The target is a DUF982 domain-containing protein from Agrobacterium rosae.

Target sequence: MAMQMRTGVTPVAHHTRDAHLWVPAYSWQGEPMSIEWKNSVSVRIGTGHAEMIKGPVEAFDALNNRWPAEHGPLYVEAKSQCSDAVARGSADEGARNAFIDAAVEATLLA

Starting minibinder sequence: QLSKEEHFKEGDEAFVRFMKRSIARRKELEEAAARGEPAAAEIRKVEEEIRRVVAASYEFAEKNRGDSSFIDEFLKQQ

In silico complex, binder last:
Amino acid sequence: MAMQMRTGVTPVAHHTRDAHLWVPAYSWQGEPMSIEWKNSVSVRIGTGHAEMIKGPVEAFDALNNRWPAEHGPLYVEAKSQCSDAVARGSADEGARNAFIDAAVEATLLA
Amino acid sequence: QLSKEEHFKEGDEAFVRFMKRSIARRKELEEAAARGEPAAAEIRKVEEEIRRVVAASYEFAEKNRGDSSFIDEFLKQQ
């Protein structure tokens, strides 16, 4: 058998440099670990209901795909910080503040 | 999740951050103009952004809190 010989070691990814390979973390029960802020951010994008943005993944999606077309410096900062938070696998409350600031700039905070 | 008071406080803090950043940017541009650098269009853009955000903040305060005194007090001190 060509499988790696294991002497009690965990099958851990040795990629201490997984910055280019982002994967969701899992709990010991096989549940995906959430990259969510402690508190969501309420925004209204376009017409309709306010929505709760729960973390940097959803925030980046809103910024990249659904944001109003006029983009200021706080929009740019929020995209950068949310993208970095996703890459690190971290909720990052600093990214949350940057997203809130972009929402204020765009008058979307609901 | 946040209580209503915490939600309002968070929005107020974000408004203050935006205003302080925008006022500082306007001052930088005014100083550049005083040095002879072209800045008038960018100053107008910053002032339009301030007006738009202030108006949106008043609308939110009136609709959700029934009270705009936080915004009034902040602007008085600027």

The structures and effects on binding described here are computed estimates, presumably reasonable, but none of them was measured.

Round 1 made two changes to the starting binder, Q1D and E10Q, which together were predicted to destabilize the complex severely. Q1, in the binder's N-terminal loop, had donated a hydrogen bond to the backbone of target S40. E10, on the first helix, had formed a salt bridge with target R96 and rested against I100. The variant could not be placed reliably on the target. Aspartate is shorter than glutamine and lacks its donor group, while glutamine at position 10 keeps the shape of glutamate but gives up the charge. Either difference could have mattered, and the starting design remained the current lead.

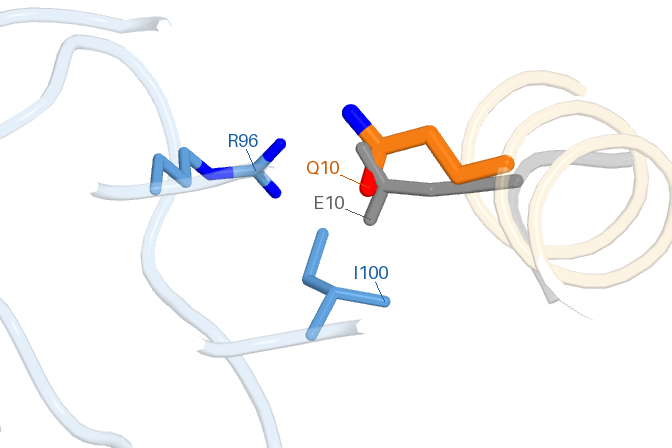
E10Q beside target R96 and I100, with the variant overlaid on the earlier pose; in the close-ups, the old side chain is gray, the new one orange and the target's residues blue. Here and below, any dashes link polar atoms that lie close in one sampled model; the discussion ignores those that don't recur across predictions.

Round 2 tried R52K on the binder's second helix, and the result was a large predicted loss. R52 had hydrogen-bonded to the backbone of target E105 and lain against T107, whereas the lysine variant had no well-defined position on the target. Since both residues are positive, charge alone was evidently not enough. Arginine's longer reach and broad, flat guanidinium group may have suited this site better than lysine's compact amine.

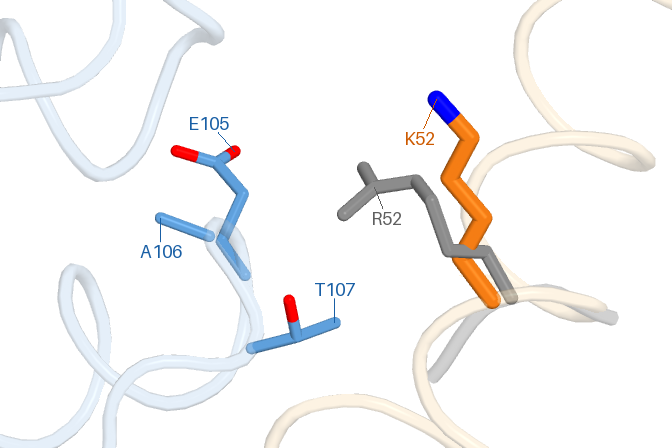
R52K near target E105, A106 and T107, with the variant overlaid on the earlier pose.

In round 3, Q1N was expected to enhance affinity. Asparagine keeps glutamine's neutral amide on a side chain one carbon shorter. The hydrogen bond to the backbone of target S40 disappeared, and N1 only brushed the target loop at K38, N39 and S40. These contacts did not explain the gain, though they suggested that the original hydrogen bond was dispensable. The Q1N variant became the current lead.

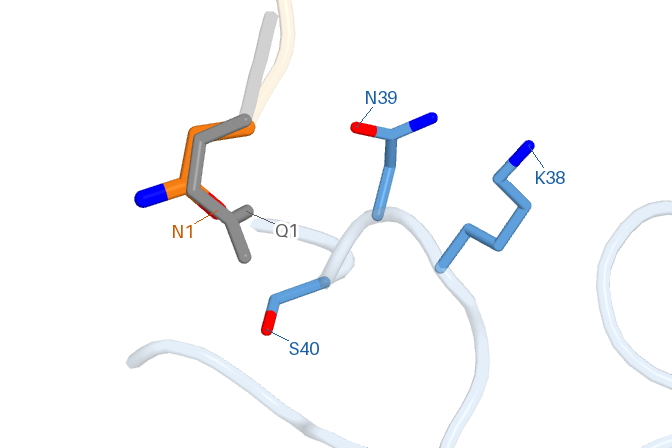
Q1N next to target K38, N39 and S40.

Round 4 introduced R52A, which was expected to reduce affinity. In the current lead, R52 had made only light contact with target E70, E105 and T107, and alanine kept just a faint touch on T107. Elsewhere, binder K45 gained a salt bridge with target E70, but this did not make up the difference. A long, positive side chain near these glutamates may have been useful even without a steady bond to either. Arginine was retained.

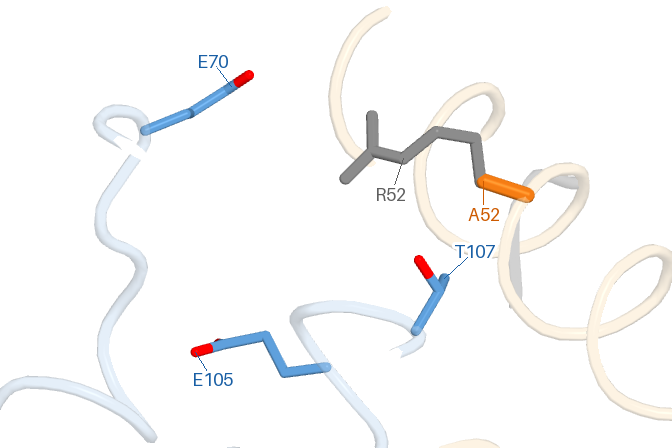
R52A with target E70, E105 and T107.

N1F, the change in round 5, brought a large predicted loss. In place of asparagine's glancing contacts with target K38, N39 and S40, F1 made a hydrogen bond to N39 through its own backbone. Binder R52 also regained its hydrogen bond to the backbone of target E105. The added bonds did not account for the outcome. One possibility is that a large hydrophobic ring was poorly suited to this polar target loop, and N1 stayed.

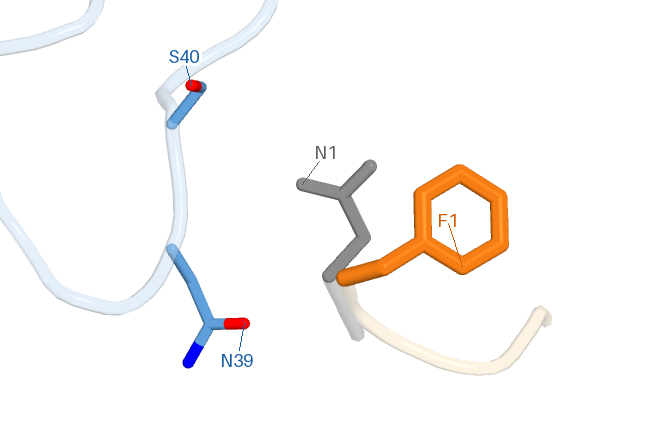
N1F beside target N39 and S40.

Round 6 tested H7R on the binder's first helix and left the predicted affinity essentially unchanged. H7 had hydrogen-bonded to the backbone of A110, the last residue of the target chain, and R7 did the same. Both side chains can donate a hydrogen bond, which probably made them interchangeable here despite their different lengths. With no clear advantage for arginine, the current lead kept histidine.

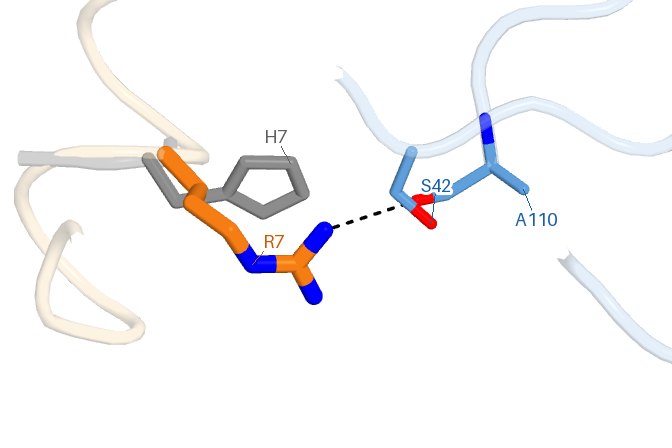
H7R with target S42 and A110.

In round 7, E10P was predicted to destabilize the complex strongly. Glutamate had paired with target R96 and laid its side chain against I100, and with proline no dependable binding arrangement emerged. Proline cannot form that salt bridge. It also lacks the backbone NH that a helix needs for its regular hydrogen bonding, so the loss could have reflected a distorted first helix as well as the missing charge. The change was dropped.

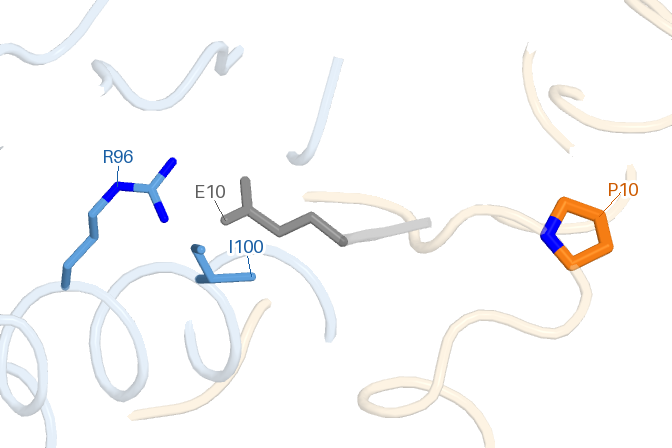
E10P near target R96 and I100, with the variant superimposed on the earlier pose.

Round 8 combined R17H and F18W, neighbors on the binder's first helix, and the pair was expected to reduce affinity sharply. R17 had formed a salt bridge with target D101, while F18 had nestled against V104 and E105. The variant's placement on the target was uncertain. Histidine is shorter than arginine and mostly uncharged, making it a poor substitute opposite an aspartate, and tryptophan's double ring may have been too large for the space phenylalanine filled. Their effects could not be separated, and neither change was kept.

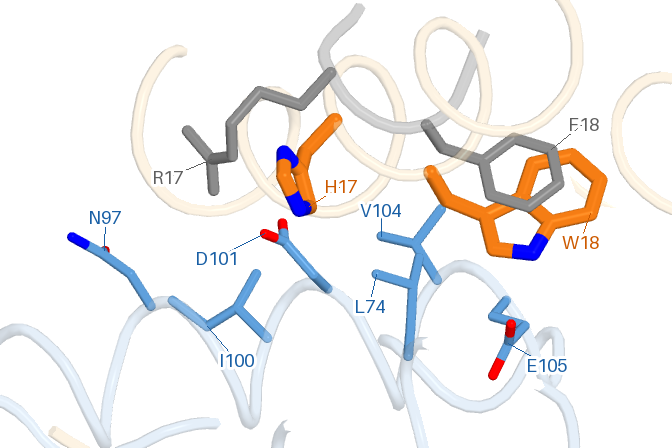
R17H and F18W with target L74, N97, I100, D101, V104 and E105, the variant superimposed on the earlier pose.

Round 9 made the change V53H on the binder's second helix, for a large predicted loss. Histidine lay against target V104 and E105 just as valine had, but on the other helix, binder E10 lost its contact with target I100. A bigger, more polar side chain may have fitted less snugly against V104 and disturbed how the rest of the binder sat. Touching the same target residues was no guarantee of an equally good fit, and valine remained.

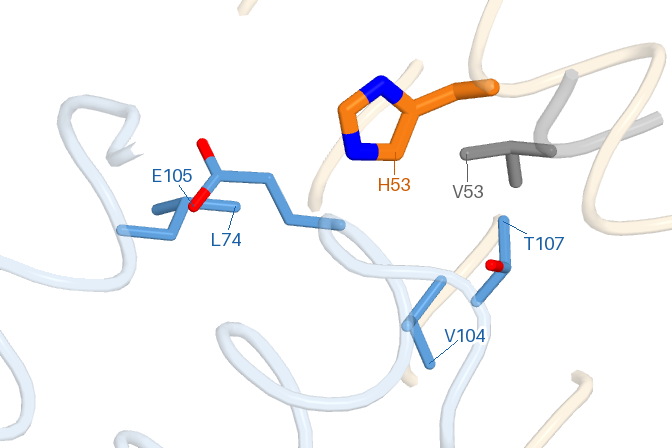
V53H among target L74, V104, E105 and T107.

F18Q, in round 10, was predicted to destabilize the complex greatly. The binder's phenylalanine had covered target V104 and part of E105, and the glutamine variant found no convincing fit. An aromatic ring offers a broad nonpolar face to a valine and to the carbon portion of a glutamate, which a flexible polar amide cannot match. This single change suggested that the hydrophobic surface at position 18 mattered, so F18 was kept.

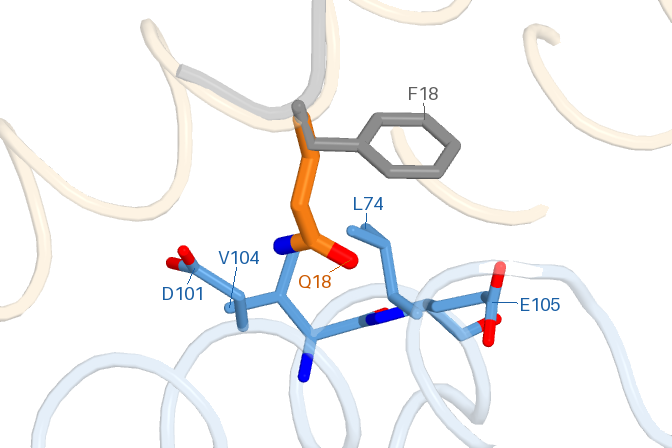
F18Q near target L74, D101, V104 and E105, with the variant overlaid on the earlier pose.

Round 11 paired N1R with R21M and gave a steep predicted loss. N1 had grazed target K38, N39 and S40, and R21, farther along the binder's first helix, had leaned on target P73 and L74. With both replaced, the position of the binder could not be trusted. Methionine might seem a natural partner for proline and leucine, but it removes arginine's charged tip, while arginine at position 1 could bring a positive charge close to target K38. Either change might have been responsible, and both were discarded.

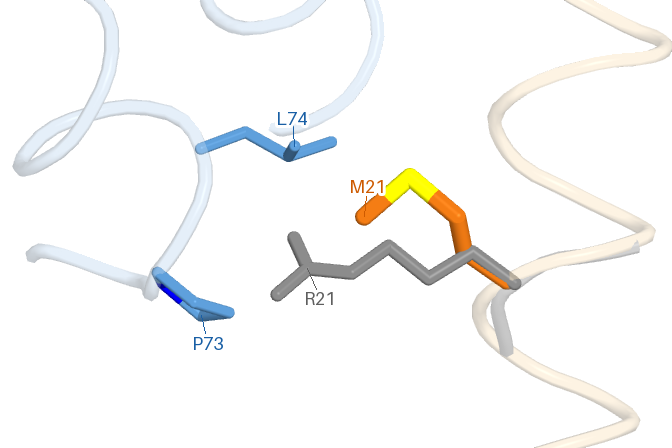
R21M beside target P73 and L74, with the variant overlaid on the earlier pose.

In round 12, A14L was expected to reduce affinity substantially. A14, on the binder's first helix, had made only slight contact with target I100, D101 and V104. Leucine might have extended the hydrophobic contact there, yet the variant had no reliable docking position. The likely reading is that alanine sat where the binder and target helices came close together, leaving little room for more than a methyl group. The current lead kept A14.

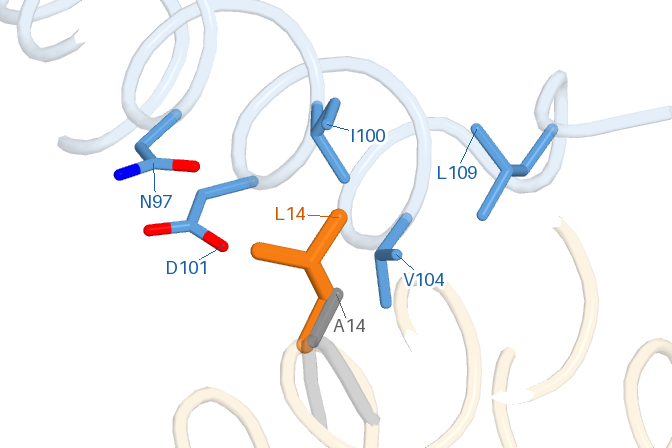
A14L with target N97, I100, D101, V104 and L109, the variant superimposed on the earlier pose.

Round 13 brought N1K together with R52H, and the combination was predicted to destabilize the complex markedly. The binder shifted on the target. K1 left the loop at target K38 to S40 and only skimmed A110. H52 traded arginine's light contacts for closer ones with target G72, P73 and E105, including a hydrogen bond to E105.

Other parts of the interface moved too. Binder H7 came to rest against target L109 and A110 but lost its hydrogen bond to the A110 backbone. Binder E10 gained contact with L109 while losing its salt bridge to R96, and binder L2 came away from target N39. The new contacts apparently did not repay those given up. Neither change could be singled out as the cause, and neither was carried forward.

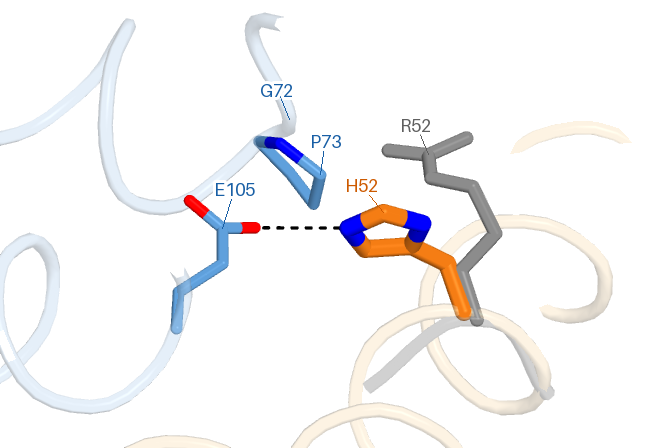
R52H with target G72, P73 and E105, the old binder overlaid on the new pose.

Round 14 tested H7D with V53Y, and a large loss was predicted. The binder adopted a different pose. D7 had no lasting contact with the target, where H7 had hydrogen-bonded to the backbone of A110, and Y53 lay against target L74 and E105 instead of V104 and E105. Aspartate cannot act as a donor the way histidine and arginine can, and tyrosine is much bulkier than valine. The outcome was consistent with the earlier rounds at both positions, although it isolated neither change. The current lead stood.

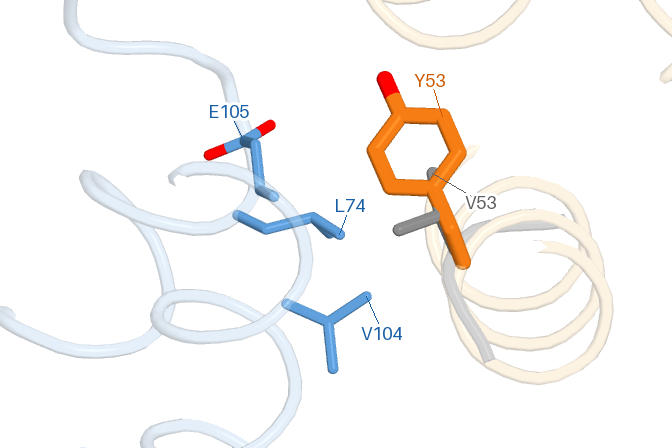
V53Y near target L74, V104 and E105, with the old binder overlaid on the new pose.

In round 15, A14G and R52H together were expected to reduce affinity by a wide margin. Binder A14 had lightly touched target I100, D101 and V104, and R52 had done likewise with E70, E105 and T107. No credible placement was found for the variant. Glycine removes alanine's methyl group and tends to loosen a helix, while histidine lacks arginine's reach and dependable charge. Because R52H had also been part of the loss in round 13, this result said little about glycine itself. Both changes were set aside.

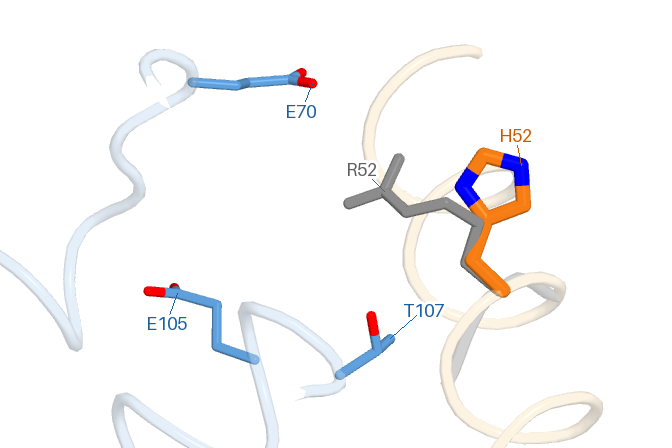
R52H near target E70, E105 and T107, with the variant superimposed on the earlier pose.

Round 16 tried A14V alone, which was predicted to destabilize the complex severely. Alanine's slight contacts with target I100, D101 and V104 gave way to a complex with no well-defined arrangement. Valine is smaller than leucine, but it branches right beside the backbone and is less at home in a helix than alanine. Taken with round 12, this suggested a tight space that could not accept even a modest increase in bulk, and alanine stayed.

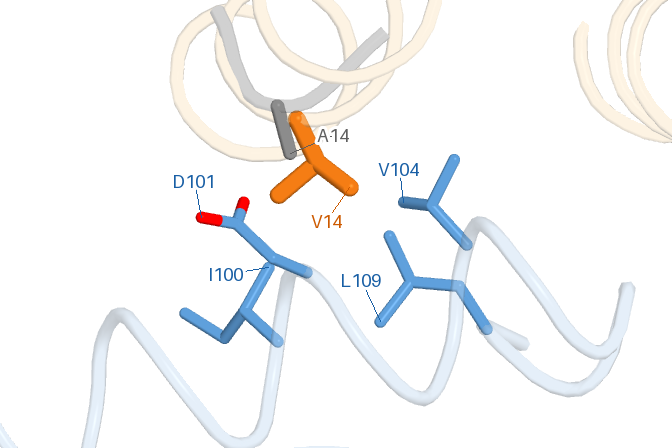
A14V with target I100, D101, V104 and L109, the variant overlaid on the earlier pose.

Round 17 combined S3T and F60L, and the result was a predicted gain. Position 3, in the binder's N-terminal loop, made no persistent target contact as either serine or threonine. On the second helix, F60 had rested on target A110, whereas L60 settled against V104, T107 and L109.

The pose shifted as well. Binder R17 gained contact with target N97, and binder E49 with target P73. Binder F18 moved from target V104 and E105 to L74, and binder H7 lost its hydrogen bond to A110. Leucine, smaller and more flexible than phenylalanine, may have fitted better into this largely nonpolar patch and let the helices reseat. That made F60L the more obvious explanation, but a contribution from S3T could not be excluded. Both changes joined Q1N in the current lead.

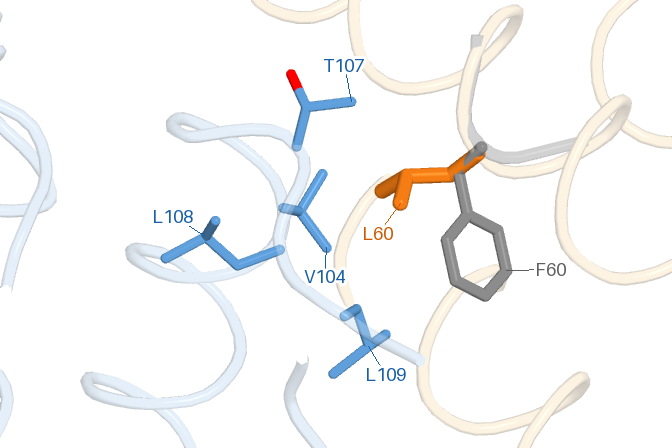
F60L among target V104, T107, L108 and L109, with the old binder overlaid on the new pose.

N64L, in round 18, was expected to reduce affinity greatly. In the current lead, N64 on the binder's second helix had hydrogen-bonded to the backbone of target L109, and the leucine variant could not be positioned with any certainty. Leucine is similar in size to asparagine but has no polar group in its side chain. Although the target residue was hydrophobic, the part being recognized was its polar backbone, which probably explains the preference for an amide. N64 was retained.

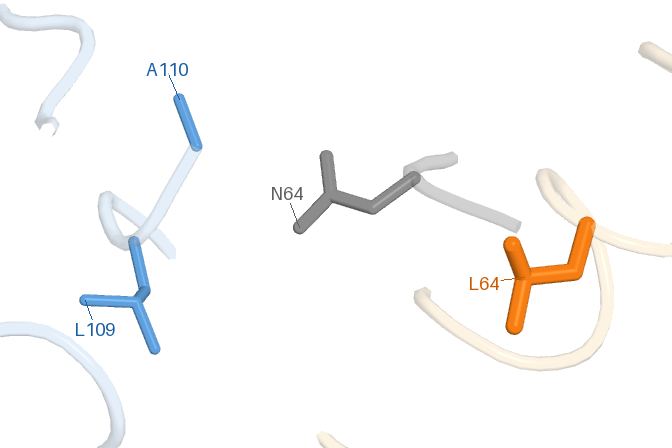
N64L beside target L109 and A110, with the variant superimposed on the earlier pose.

Round 19 made the changes L2D and E10K, which were predicted to destabilize the complex. The binder took up another pose, in which D2 hydrogen-bonded to target T107, whereas L2 had lain against N39. K10 rested on target E105 and T107, in place of glutamate's salt bridge with R96 and contact with I100. Reversing the charge opposite R96 would be expected to cause repulsion and may have encouraged the move, though L2D could also have contributed. Neither change was adopted.

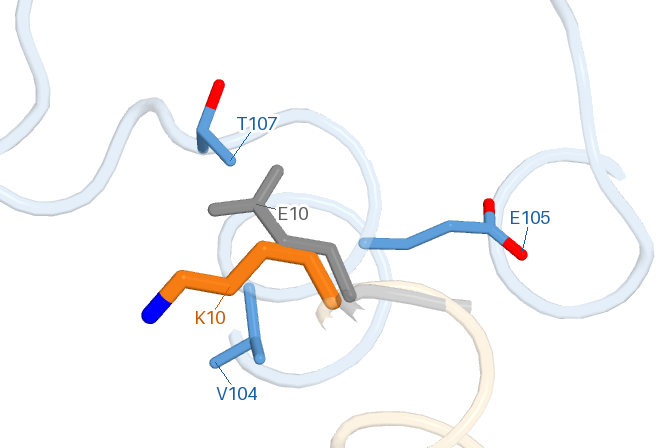
E10K with target V104, E105 and T107, the old binder overlaid on the new pose.

The best design overall was therefore the one from round 17, carrying Q1N, S3T and F60L. It was expected to have higher affinity than the starting binder, and its interface was modelled with confidence.

Final minibinder sequence: NLTKEEHFKEGDEAFVRFMKRSIARRKELEEAAARGEPAAAEIRKVEEEIRRVVAASYELAEKNRGDSSFIDEFLKQQ

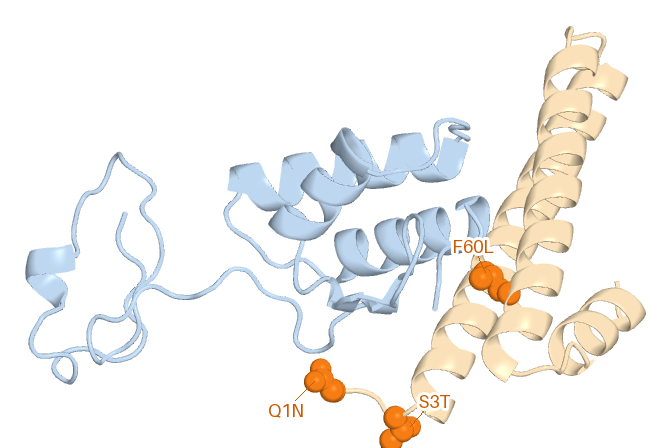
The whole final complex, with the target in pale blue, the binder in pale orange and the side chains that differ from the start as orange spheres.

Against this target, the predictions favored a binder whose two helices covered the target's C-terminal helix and tail, from R96 to L109, along with nearby P73 and L74. On the binder's first helix, they favored complementary charges, with E10 opposite target R96 and R17 opposite D101, although R17 was never changed alone. Between these, position 14 did best as a small alanine. Position 18 favored the nonpolar ring of phenylalanine, which finally lay against target L74.

On the second helix, the predictions favored arginine at 52, which ended up hydrogen-bonded to the backbone of target E70, and a compact valine at 53 against E105. The best design also had leucine at 60 against target V104, T107 and L109, and an asparagine at 64 to bond with the L109 backbone. Toward the binder's N-terminus, asparagine was the preferred residue at position 1, L2 lay against target N39, and position 7 accepted histidine or arginine before the final shift removed its hydrogen bond. Binder E49 touched target P73 but sat close to the like charge of E105, a possible weakness that went untested.

The predictions argued against extra bulk at binder positions 14 and 53, a large hydrophobic ring at 1, a polar amide at 18, lysine or alanine at 52, and a nonpolar side chain at 64. Every variant that gave up the negative charge at position 10 also lost predicted affinity. Overall, they favored closely fitting side chains and well-placed charges and hydrogen bonds over added size or hydrophobicity.